Mutating a nanobody against a SnoaL-like protein

The starting design was a nanobody modelled against a SnoaL-like domain-containing protein from Actinomycetes. Its CDR3 loop reached into a hydrophobic pocket, while the target's C-terminal tail lay across its framework. All structures and binding effects described here were predicted by computer, and none was measured at the bench.

Target sequence: MTSTIDLQNLDLTGDPDVQNDVFLAAFNSGDGAIFDSLYRDDAISNLSGGPLTGAERTAAIKAFLATGPTLKSTVKHAYSTSDTSLIIVDYDLVLSDEDGKRVRIQGTCTDVLRLGADGKWMMAIDRPVADSLPQPI

Starting nanobody sequence: EVQLVESGGGLVQPGRSLTLSCAASGFISDFKLVGWYRQAPGKQRELVAAIKDTIVHYADSVKGRFTISRDNAKNSIYLQMNSLRPEDTALYYCAAMKTVSPMGRLYWGQGTQVTVSS

In silico complex, binder last:
Amino acid sequence: MTSTIDLQNLDLTGDPDVQNDVFLAAFNSGDGAIFDSLYRDDAISNLSGGPLTGAERTAAIKAFLATGPTLKSTVKHAYSTSDTSLIIVDYDLVLSDEDGKRVRIQGTCTDVLRLGADGKWMMAIDRPVADSLPQPI
Amino acid sequence: EVQLVESGGGLVQPGRSLTLSCAASGFISDFKLVGWYRQAPGKQRELVAAIKDTIVHYADSVKGRFTISRDNAKNSIYLQMNSLRPEDTALYYCAAMKTVSPMGRLYWGQGTQVTVSS
């Protein structure tokens, strides 16, 4: 039976396939607050190409998702301990450039998730890296 | 501020070769991902070739005929175009990305015209 991701009750869990599915659903909602809610307060995001934390991270995530990008991703490698998960995903991102034209960006993202004392898994570090120049579509 | 300036375009006969060059005003070594786009009249811009470290990508239409290279010491990116065809006629743009992330800024040149005509 296929499970449905409830955007009002996101649960990453320690399962890398669930982690990927939850991130995809939150990202593709287009709501930066929903997506940022998956991040620990002290999380570091490299989405912008350099490490962002705190309010700057939240603002960058909200601004990016407001542009209407869509994401596909596949887990290629997953490693975990009892309280730390590292997943490596191949991603395919479609977004609009500054002229409103659609482009595809393919790359690889390394995600580190941590299990908190409260029993919740959350994103601790992400590092998406483009593997090619934007491809007009 | 980094600027990219293309050169080497021109009018050539089918079957001939041409080398495009792209000079950077800053350090091209700061850019992890560099490449060439082209846009023919009435057509959508397309990615022709890109290089990240030692890994290269080519559009199917130019594989085997075009070669991209970079020379960090000369602060330059090159596109060697062999066996040129009329359908290669386009404005060719050099492009580079310093931060290789989904939100990374893409730097562009002004373009250099390549016309392949008998």
């Amino acid at each position: 039976m296929t499970s449905t991701i409830d955007l009002q009750n996101l649960d990453l869990t320690g399962d890398p396939d669930v982690q990927n599915d939850v991130f995809l659903a939150a990202f593709n909602s287009g709501d930066g607050a929903i997506f940022d809610s998956l991040y620990r307060d002290d999380a570091i995001s490299n989405l912008s190409g350099g490490p962002l934390t705190g309010a700057e991270r939240t603002a960058a995530i909200k601004a990016f998702l407001a542009t209407g990008p869509t994401l596909k991703s596949t887990v290629k490698h997953a490693y975990s301990t009892s309280d730390t998960s590292l997943i490596i995903v191949d991603y395919d991102l479609v977004l609009s450039d500054e002229d409103g034209k659609r482009v595809r960006i393919q790359g690889t993202c390394t995600d580190v998730l941590r299990l908190g004392a409260d029993g919740k898994w959350m994103m601790a570090i992400d590092r998406p890296v483009a593997d090619s120049l934007p491809q007009p579509i | 501020e980094v600027q990219l300036v293309e050169s080497g375009g021109g009018l050539v006969q089918p079957g001939r070769s041409l080398t495009l060059s792209c000079a950077a005003s800053g350090f091209i070594s700061d850019f992890k991902l560099v490449g060439w786009y082209r846009q023919a009249p009435g057509k959508q811009r397309e990615l022709v070739a890109a290089i990240k470290d030692t890994i290269v990508h080519y559009a199917d239409s130019v594989k085997g005929r075009f070669t991209i290279s970079r020379d960090n010491a000369k602060n330059s990116i090159y596109l060697q175009m062999n066996s040129l065809r009329p359908e290669d006629t386009a404005l060719y743009y050099c492009a580079a990305m310093k931060t290789v992330s989904p939100m990374g800024r893409l730097y562009w040149g002004q373009g250099t015209q390549v016309t392949v005509s008998s």

Residues are numbered sequentially along each chain, without an antibody scheme. At the tip of CDR3, Pro102 rested against target Leu47, Tyr91, Leu93 and Pro128, and Met103 met target Leu47, Ser48 and Phe64. Nanobody Val100 paired its backbone with that of target Ala130. Along the tail, target Leu133 was surrounded by nanobody Leu33, Tyr37, Leu47 and Ala50, while framework residues Tyr37 and Gln44 hydrogen-bonded to the tail's backbone. Each variant was built on the best design so far, called the working design, and compared with it.

The first variant, Pro102→Gly in CDR3, underperformed in silico. Glycine only grazed the pocket that proline had occupied, and the nanobody shifted, its Leu33 and Tyr37 losing contact with target Leu133. Removing the ring probably cost both packing and loop rigidity.

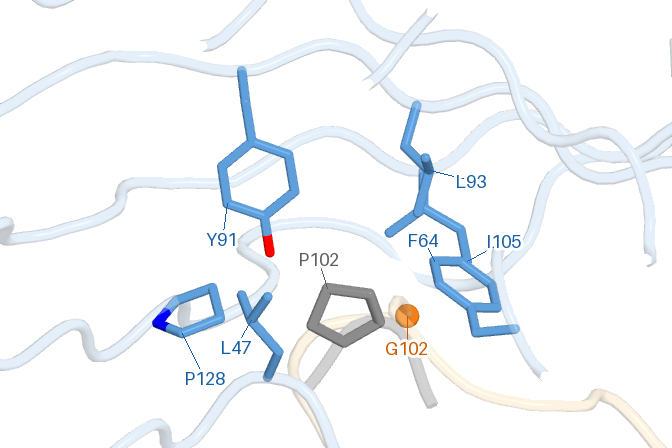
Pro102→Gly, with the old side chain in gray, the new residue in orange, and target residues including Leu47, Tyr91, Leu93 and Pro128 in blue. Only one of the repeated predictions is pictured each time, with dashes for its possible hydrogen bonds; some don't hold up in repeat predictions, and the text doesn't count them.

Next door, Met103→Asp performed on a par with the working design and was not kept. Aspartate stayed against target Ser48 and Phe64 and hydrogen-bonded to Ser48, but no longer reached target Leu47. The new bond may have offset that loss and others at neighbouring loop positions.

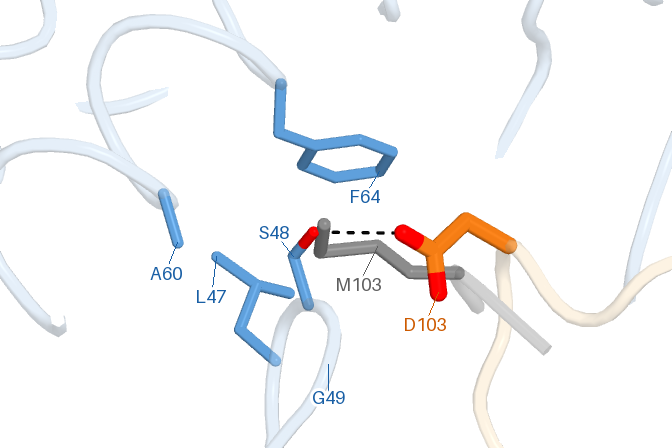
Met103→Asp beside target Leu47, Ser48 and Phe64.

Pro102→Ser underperformed by a wide margin in silico. The nanobody could no longer be placed reliably, so there were no new contacts to interpret. A small polar residue is plausibly a poor substitute for a rigid ring among hydrophobic side chains.

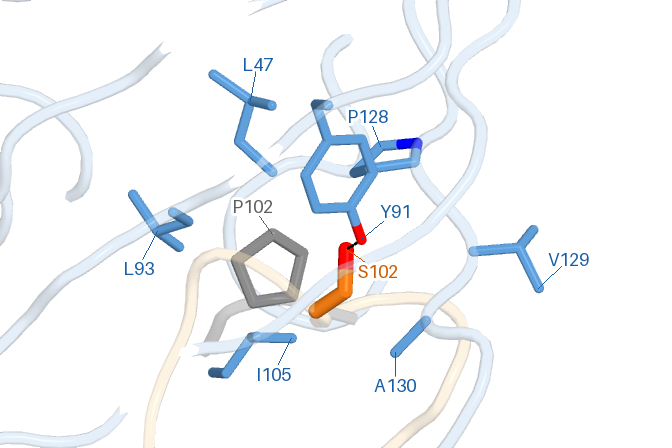
Pro102→Ser with target Leu47, Tyr91, Leu93 and Pro128.

Met103→Leu outperformed the starting sequence in silico and became the working design. Leucine touched the same target residues as methionine, namely Leu47, Ser48 and Phe64, while nanobody Pro102 gained contact with target Ile105 and Val129. The branched, less flexible side chain may have seated the whole loop tip better.

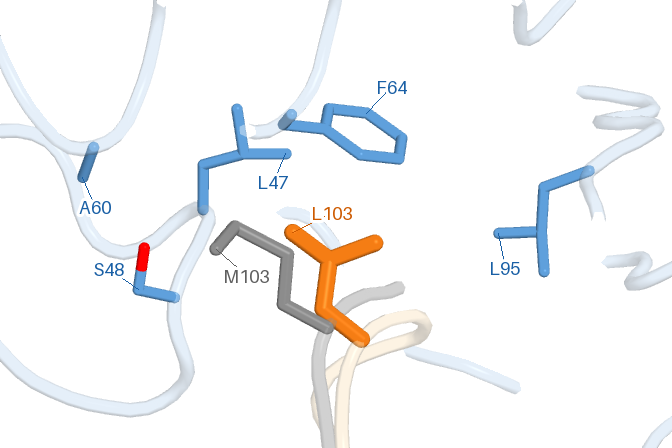
Met103→Leu next to target Leu47, Ser48 and Phe64.

In CDR1, Gly35→Met underperformed in silico. Glycine had only brushed target Leu133, whereas methionine pressed on Pro134 of the tail. The nanobody moved, and despite some new contacts its Gln44 lost the hydrogen bond to target Ile137. The added bulk seems to have taken space the tail needed.

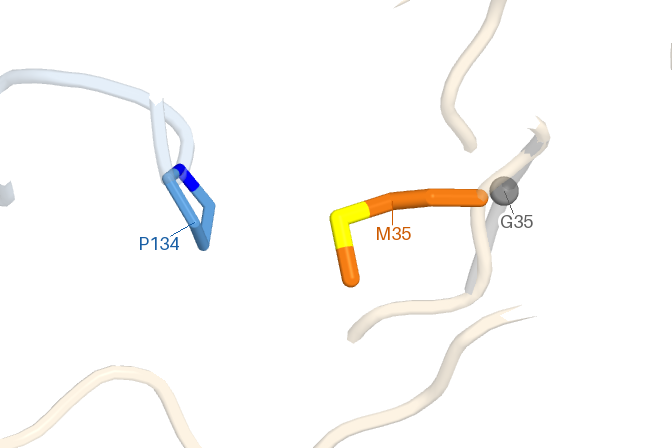
Gly35→Met near target Pro134, with the earlier nanobody laid onto the new pose.

The Pro102→Met variant underperformed the working design in silico. Methionine kept target Tyr91 and Pro128, reached Phe27, Phe64 and Leu71 in the pocket, and formed backbone hydrogen bonds. However, nanobody Tyr37, Gln44 and Ala50 lost contacts with the tail, suggesting that a fuller pocket came at the expense of the rest of the interface.

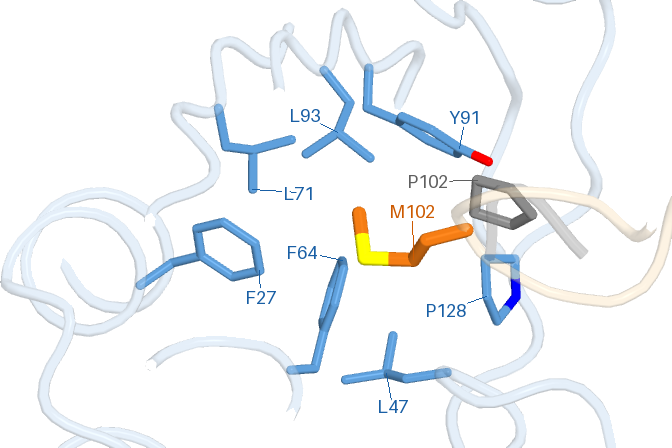
Pro102→Met among target Phe27, Leu47, Phe64, Leu71 and Tyr91.

Later in CDR3, Leu106→Ala underperformed severely in silico. Leucine had lain against target Pro134, and with alanine no dependable arrangement of the complex emerged. A methyl group was probably too short to support the tail.

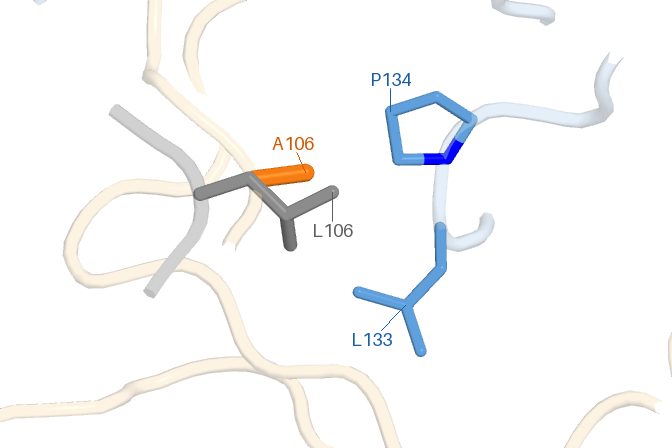
Leu106→Ala with target Leu133 and Pro134.

With Ala50→Leu in CDR2, the design greatly underperformed in silico. Alanine had sat against target Leu133, and the variant's position on the target was left uncertain. The larger side chain may have crowded the hollow that received Leu133.

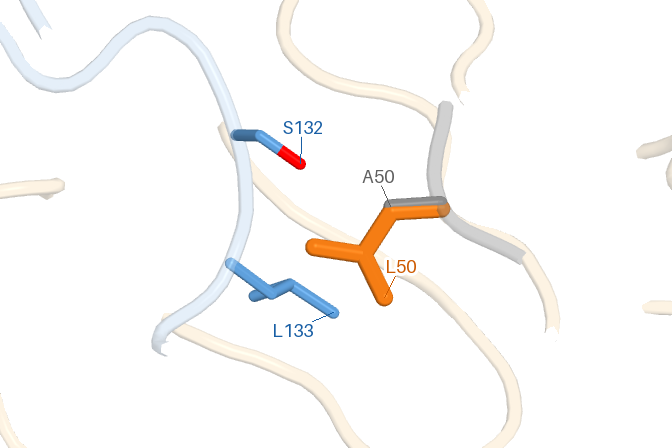
Ala50→Leu near target Ser132 and Leu133, with the variant laid onto the earlier design's pose.

Leu106→Trp underperformed heavily in silico. Leucine's contact with target Pro134 gave way to a model too uncertain to read. Taken with the alanine result, this suggested that the position needed a side chain of intermediate size.

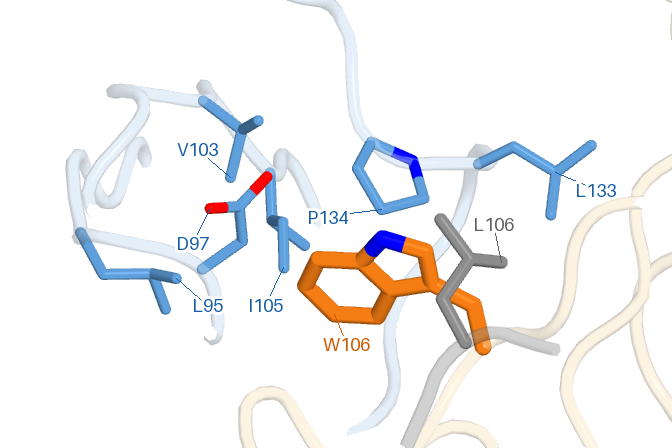
Leu106→Trp with target Leu95, Ile105, Leu133 and Pro134.

At the base of CDR3, Met97→Tyr underperformed sharply in silico. Methionine had touched target Leu133 in the working design, and tyrosine added target Ala130 and Pro134. Meanwhile, nanobody Pro102 traded target Ile105 and Val129 for target Leu47. The ring may have displaced the loop tip, although the contacts did not explain so large a drop.

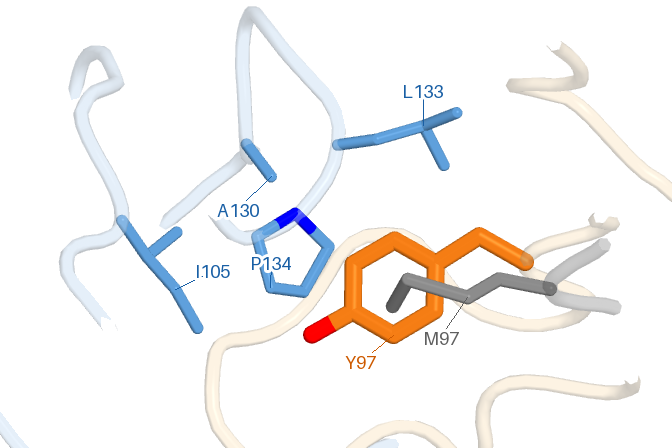
Met97→Tyr beside target Ala130, Leu133 and Pro134.

Val100→Asp in CDR3 outperformed the working design in silico and was carried forward alongside Leu103. Aspartate preserved valine's contact with target Val129 and its backbone bond to Ala130, and added a salt bridge to target Arg127. That charge pairing apparently outweighed the loss of the salt bridge between nanobody Lys52 and target Asp131.

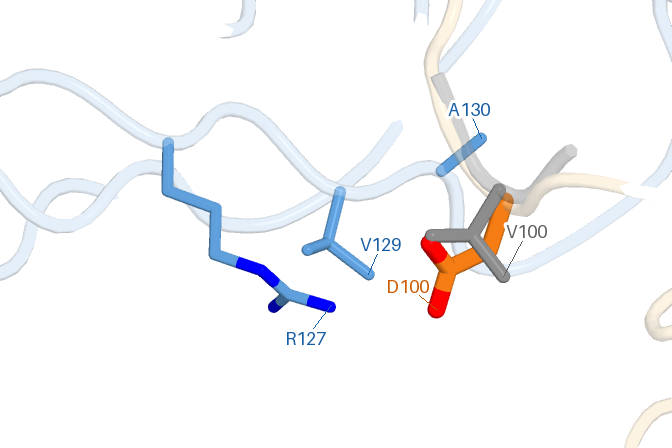
Val100→Asp with target Arg127, Val129 and Ala130.

The CDR2 mutation Lys52→Phe underperformed by a large margin in silico. Lysine had touched target Asp131 and donated a hydrogen bond to the backbone of Ala130. Phenylalanine lay against target Val129 and Asp131 but could not supply that bond, and it probably suited the acidic neighbour poorly.

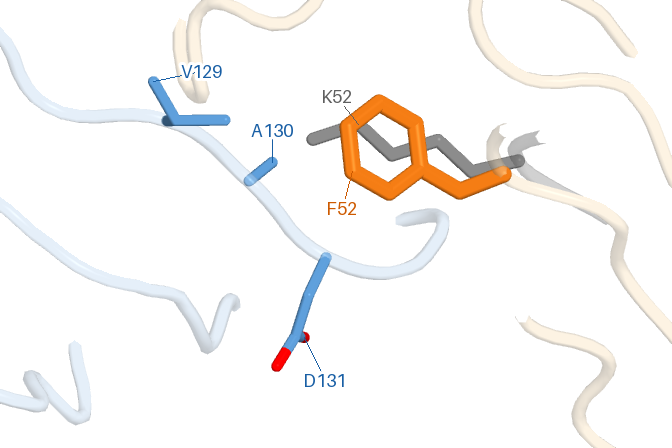
Lys52→Phe against target Val129, Ala130 and Asp131.

Back at the CDR3 tip, Leu103→Tyr underperformed in silico. Tyrosine retained leucine's partners, added target Gly49, Leu93 and Leu95, and hydrogen-bonded to the backbone of target Leu47. These contacts did not account for the result, a reminder that touching more of the target need not improve predicted binding.

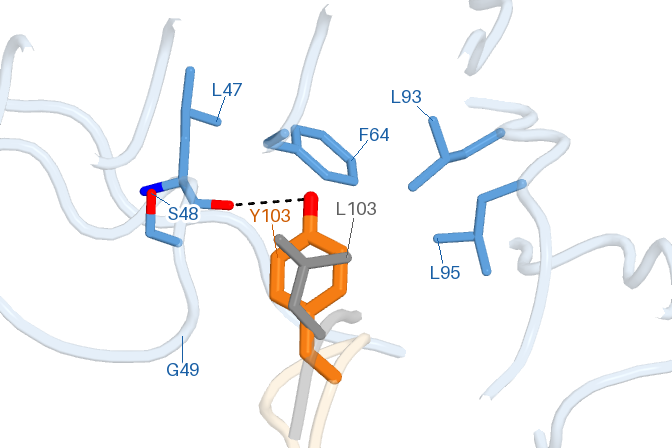
Leu103→Tyr among target Leu47, Ser48, Gly49, Phe64, Leu93 and Leu95.

Thr99→Asn in CDR3 roughly matched the working design in silico and was left behind. Both side chains merely skimmed target Gly49, so this exchange of polar residues probably mattered little to the interface.

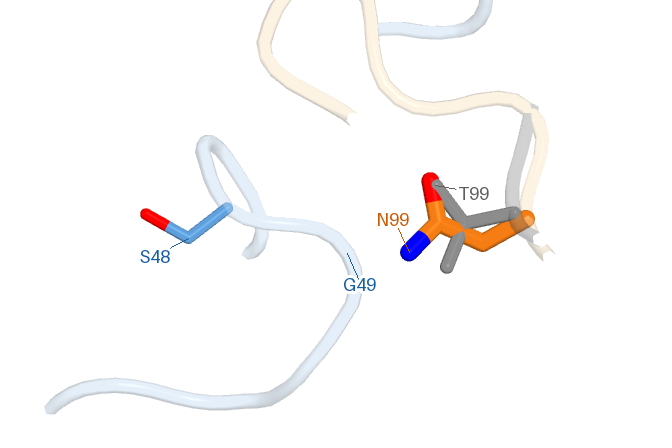
Thr99→Asn near target Ser48 and Gly49.

Leu106→Met came out about even in silico, and leucine stayed. Methionine maintained the contact with target Pro134 and also reached Leu133. Its tolerance, where alanine and tryptophan had fared so poorly, pointed to a preference for a medium-sized hydrophobic residue.

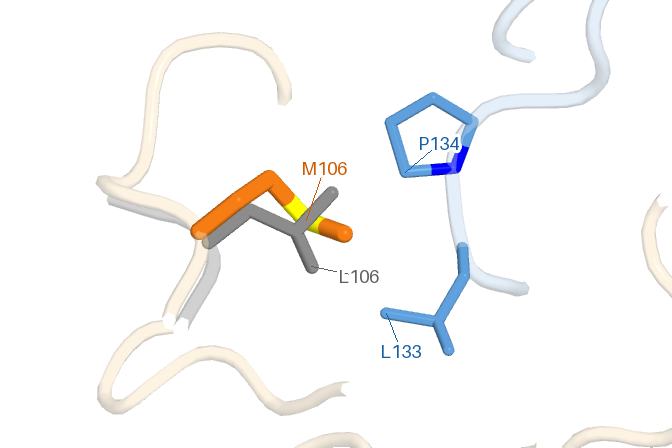
Leu106→Met beside target Leu133 and Pro134.

Ser101→Leu in CDR3 made little difference in silico and was not adopted. Serine's hydrogen bond to the backbone of target Gly49 disappeared, but leucine lay against target Asn46, Gly49 and Arg127. That packing may have compensated both for the bond and for nanobody Leu103 parting from target Leu47.

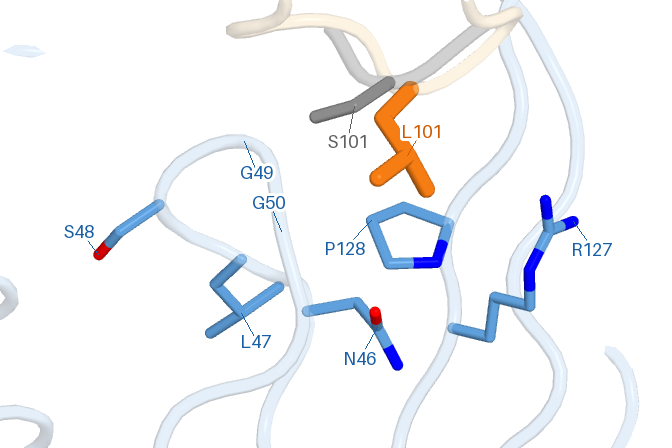
Ser101→Leu with target Asn46, Gly49 and Arg127.

At the same position, Ser101→Asp underperformed in silico. Aspartate also gave up the bond to target Gly49, but made only glancing contacts in return. Nanobody Lys52 lost touch with target Asp131, as did Leu103 with target Leu47. Unlike leucine, aspartate apparently offered too little to replace what serine had provided.

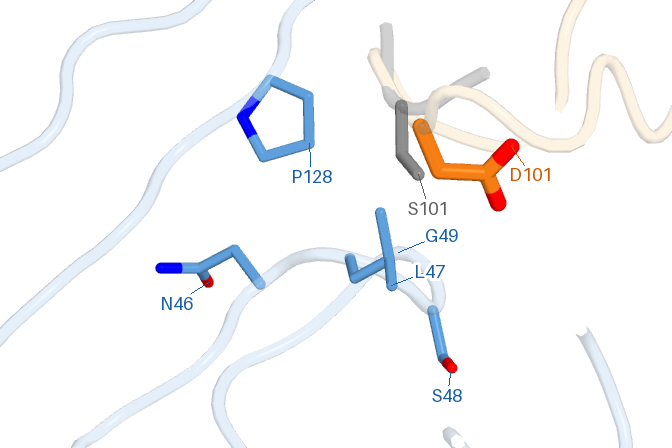
Ser101→Asp near target Leu47, Ser48 and Gly49.

The variant carrying Lys52→Ile underperformed in silico. Isoleucine scarcely reached target Ala130 and Asp131, and the hydrogen bond to Ala130 was gone. As with phenylalanine, the likely cause was the loss of lysine's long reach and charged tip.

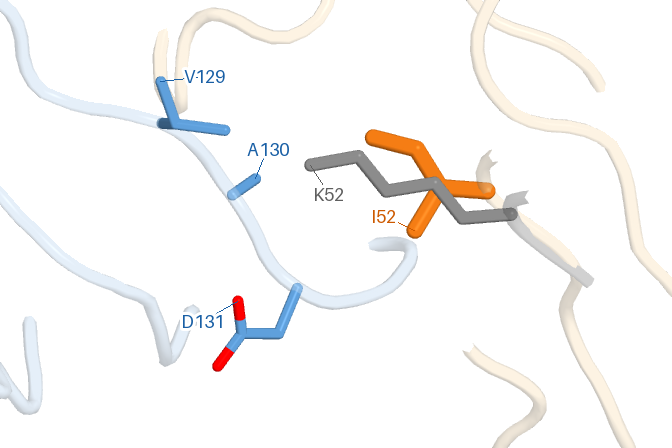
Lys52→Ile with target Val129, Ala130 and Asp131.

The best design overall combined Met103→Leu with Val100→Asp. It far outperformed the starting design in silico, and its interface was predicted with confidence.

Final nanobody sequence: EVQLVESGGGLVQPGRSLTLSCAASGFISDFKLVGWYRQAPGKQRELVAAIKDTIVHYADSVKGRFTISRDNAKNSIYLQMNSLRPEDTALYYCAAMKTDSPLGRLYWGQGTQVTVSS

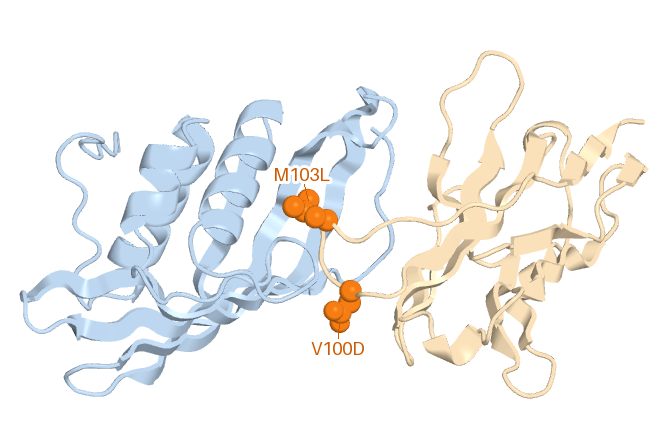
The whole final complex, with the target in pale blue, the nanobody in pale orange and the side chains that differ from the start as orange spheres.

The predictions favored a binder that held the target's pocket and tail together. At the pocket, they preferred a rigid proline at nanobody position 102, against target Tyr91, Ile105 and Pro128, and leucine at 103, against target Leu47, Ser48 and Phe64. Around it, they favored aspartate at 100 to pair with target Arg127, and lysine at 52 to bond with the backbone of target Ala130. Position 101 accepted either a hydrogen-bonding serine or a well-packed leucine.

Along the tail, the preferred models cradled target Leu133 and Pro134 with nanobody Leu33, Tyr37, Leu47 and Met97, plus leucine or methionine at 106, while nanobody Gln44 held the tail's end. Small residues at 35 and 50 appeared to leave the tail room. The predictions argued against adding bulk at those positions, replacing Pro102, placing tyrosine at 97 or 103, putting aspartate at 101, making 52 hydrophobic, or making 106 much smaller or larger.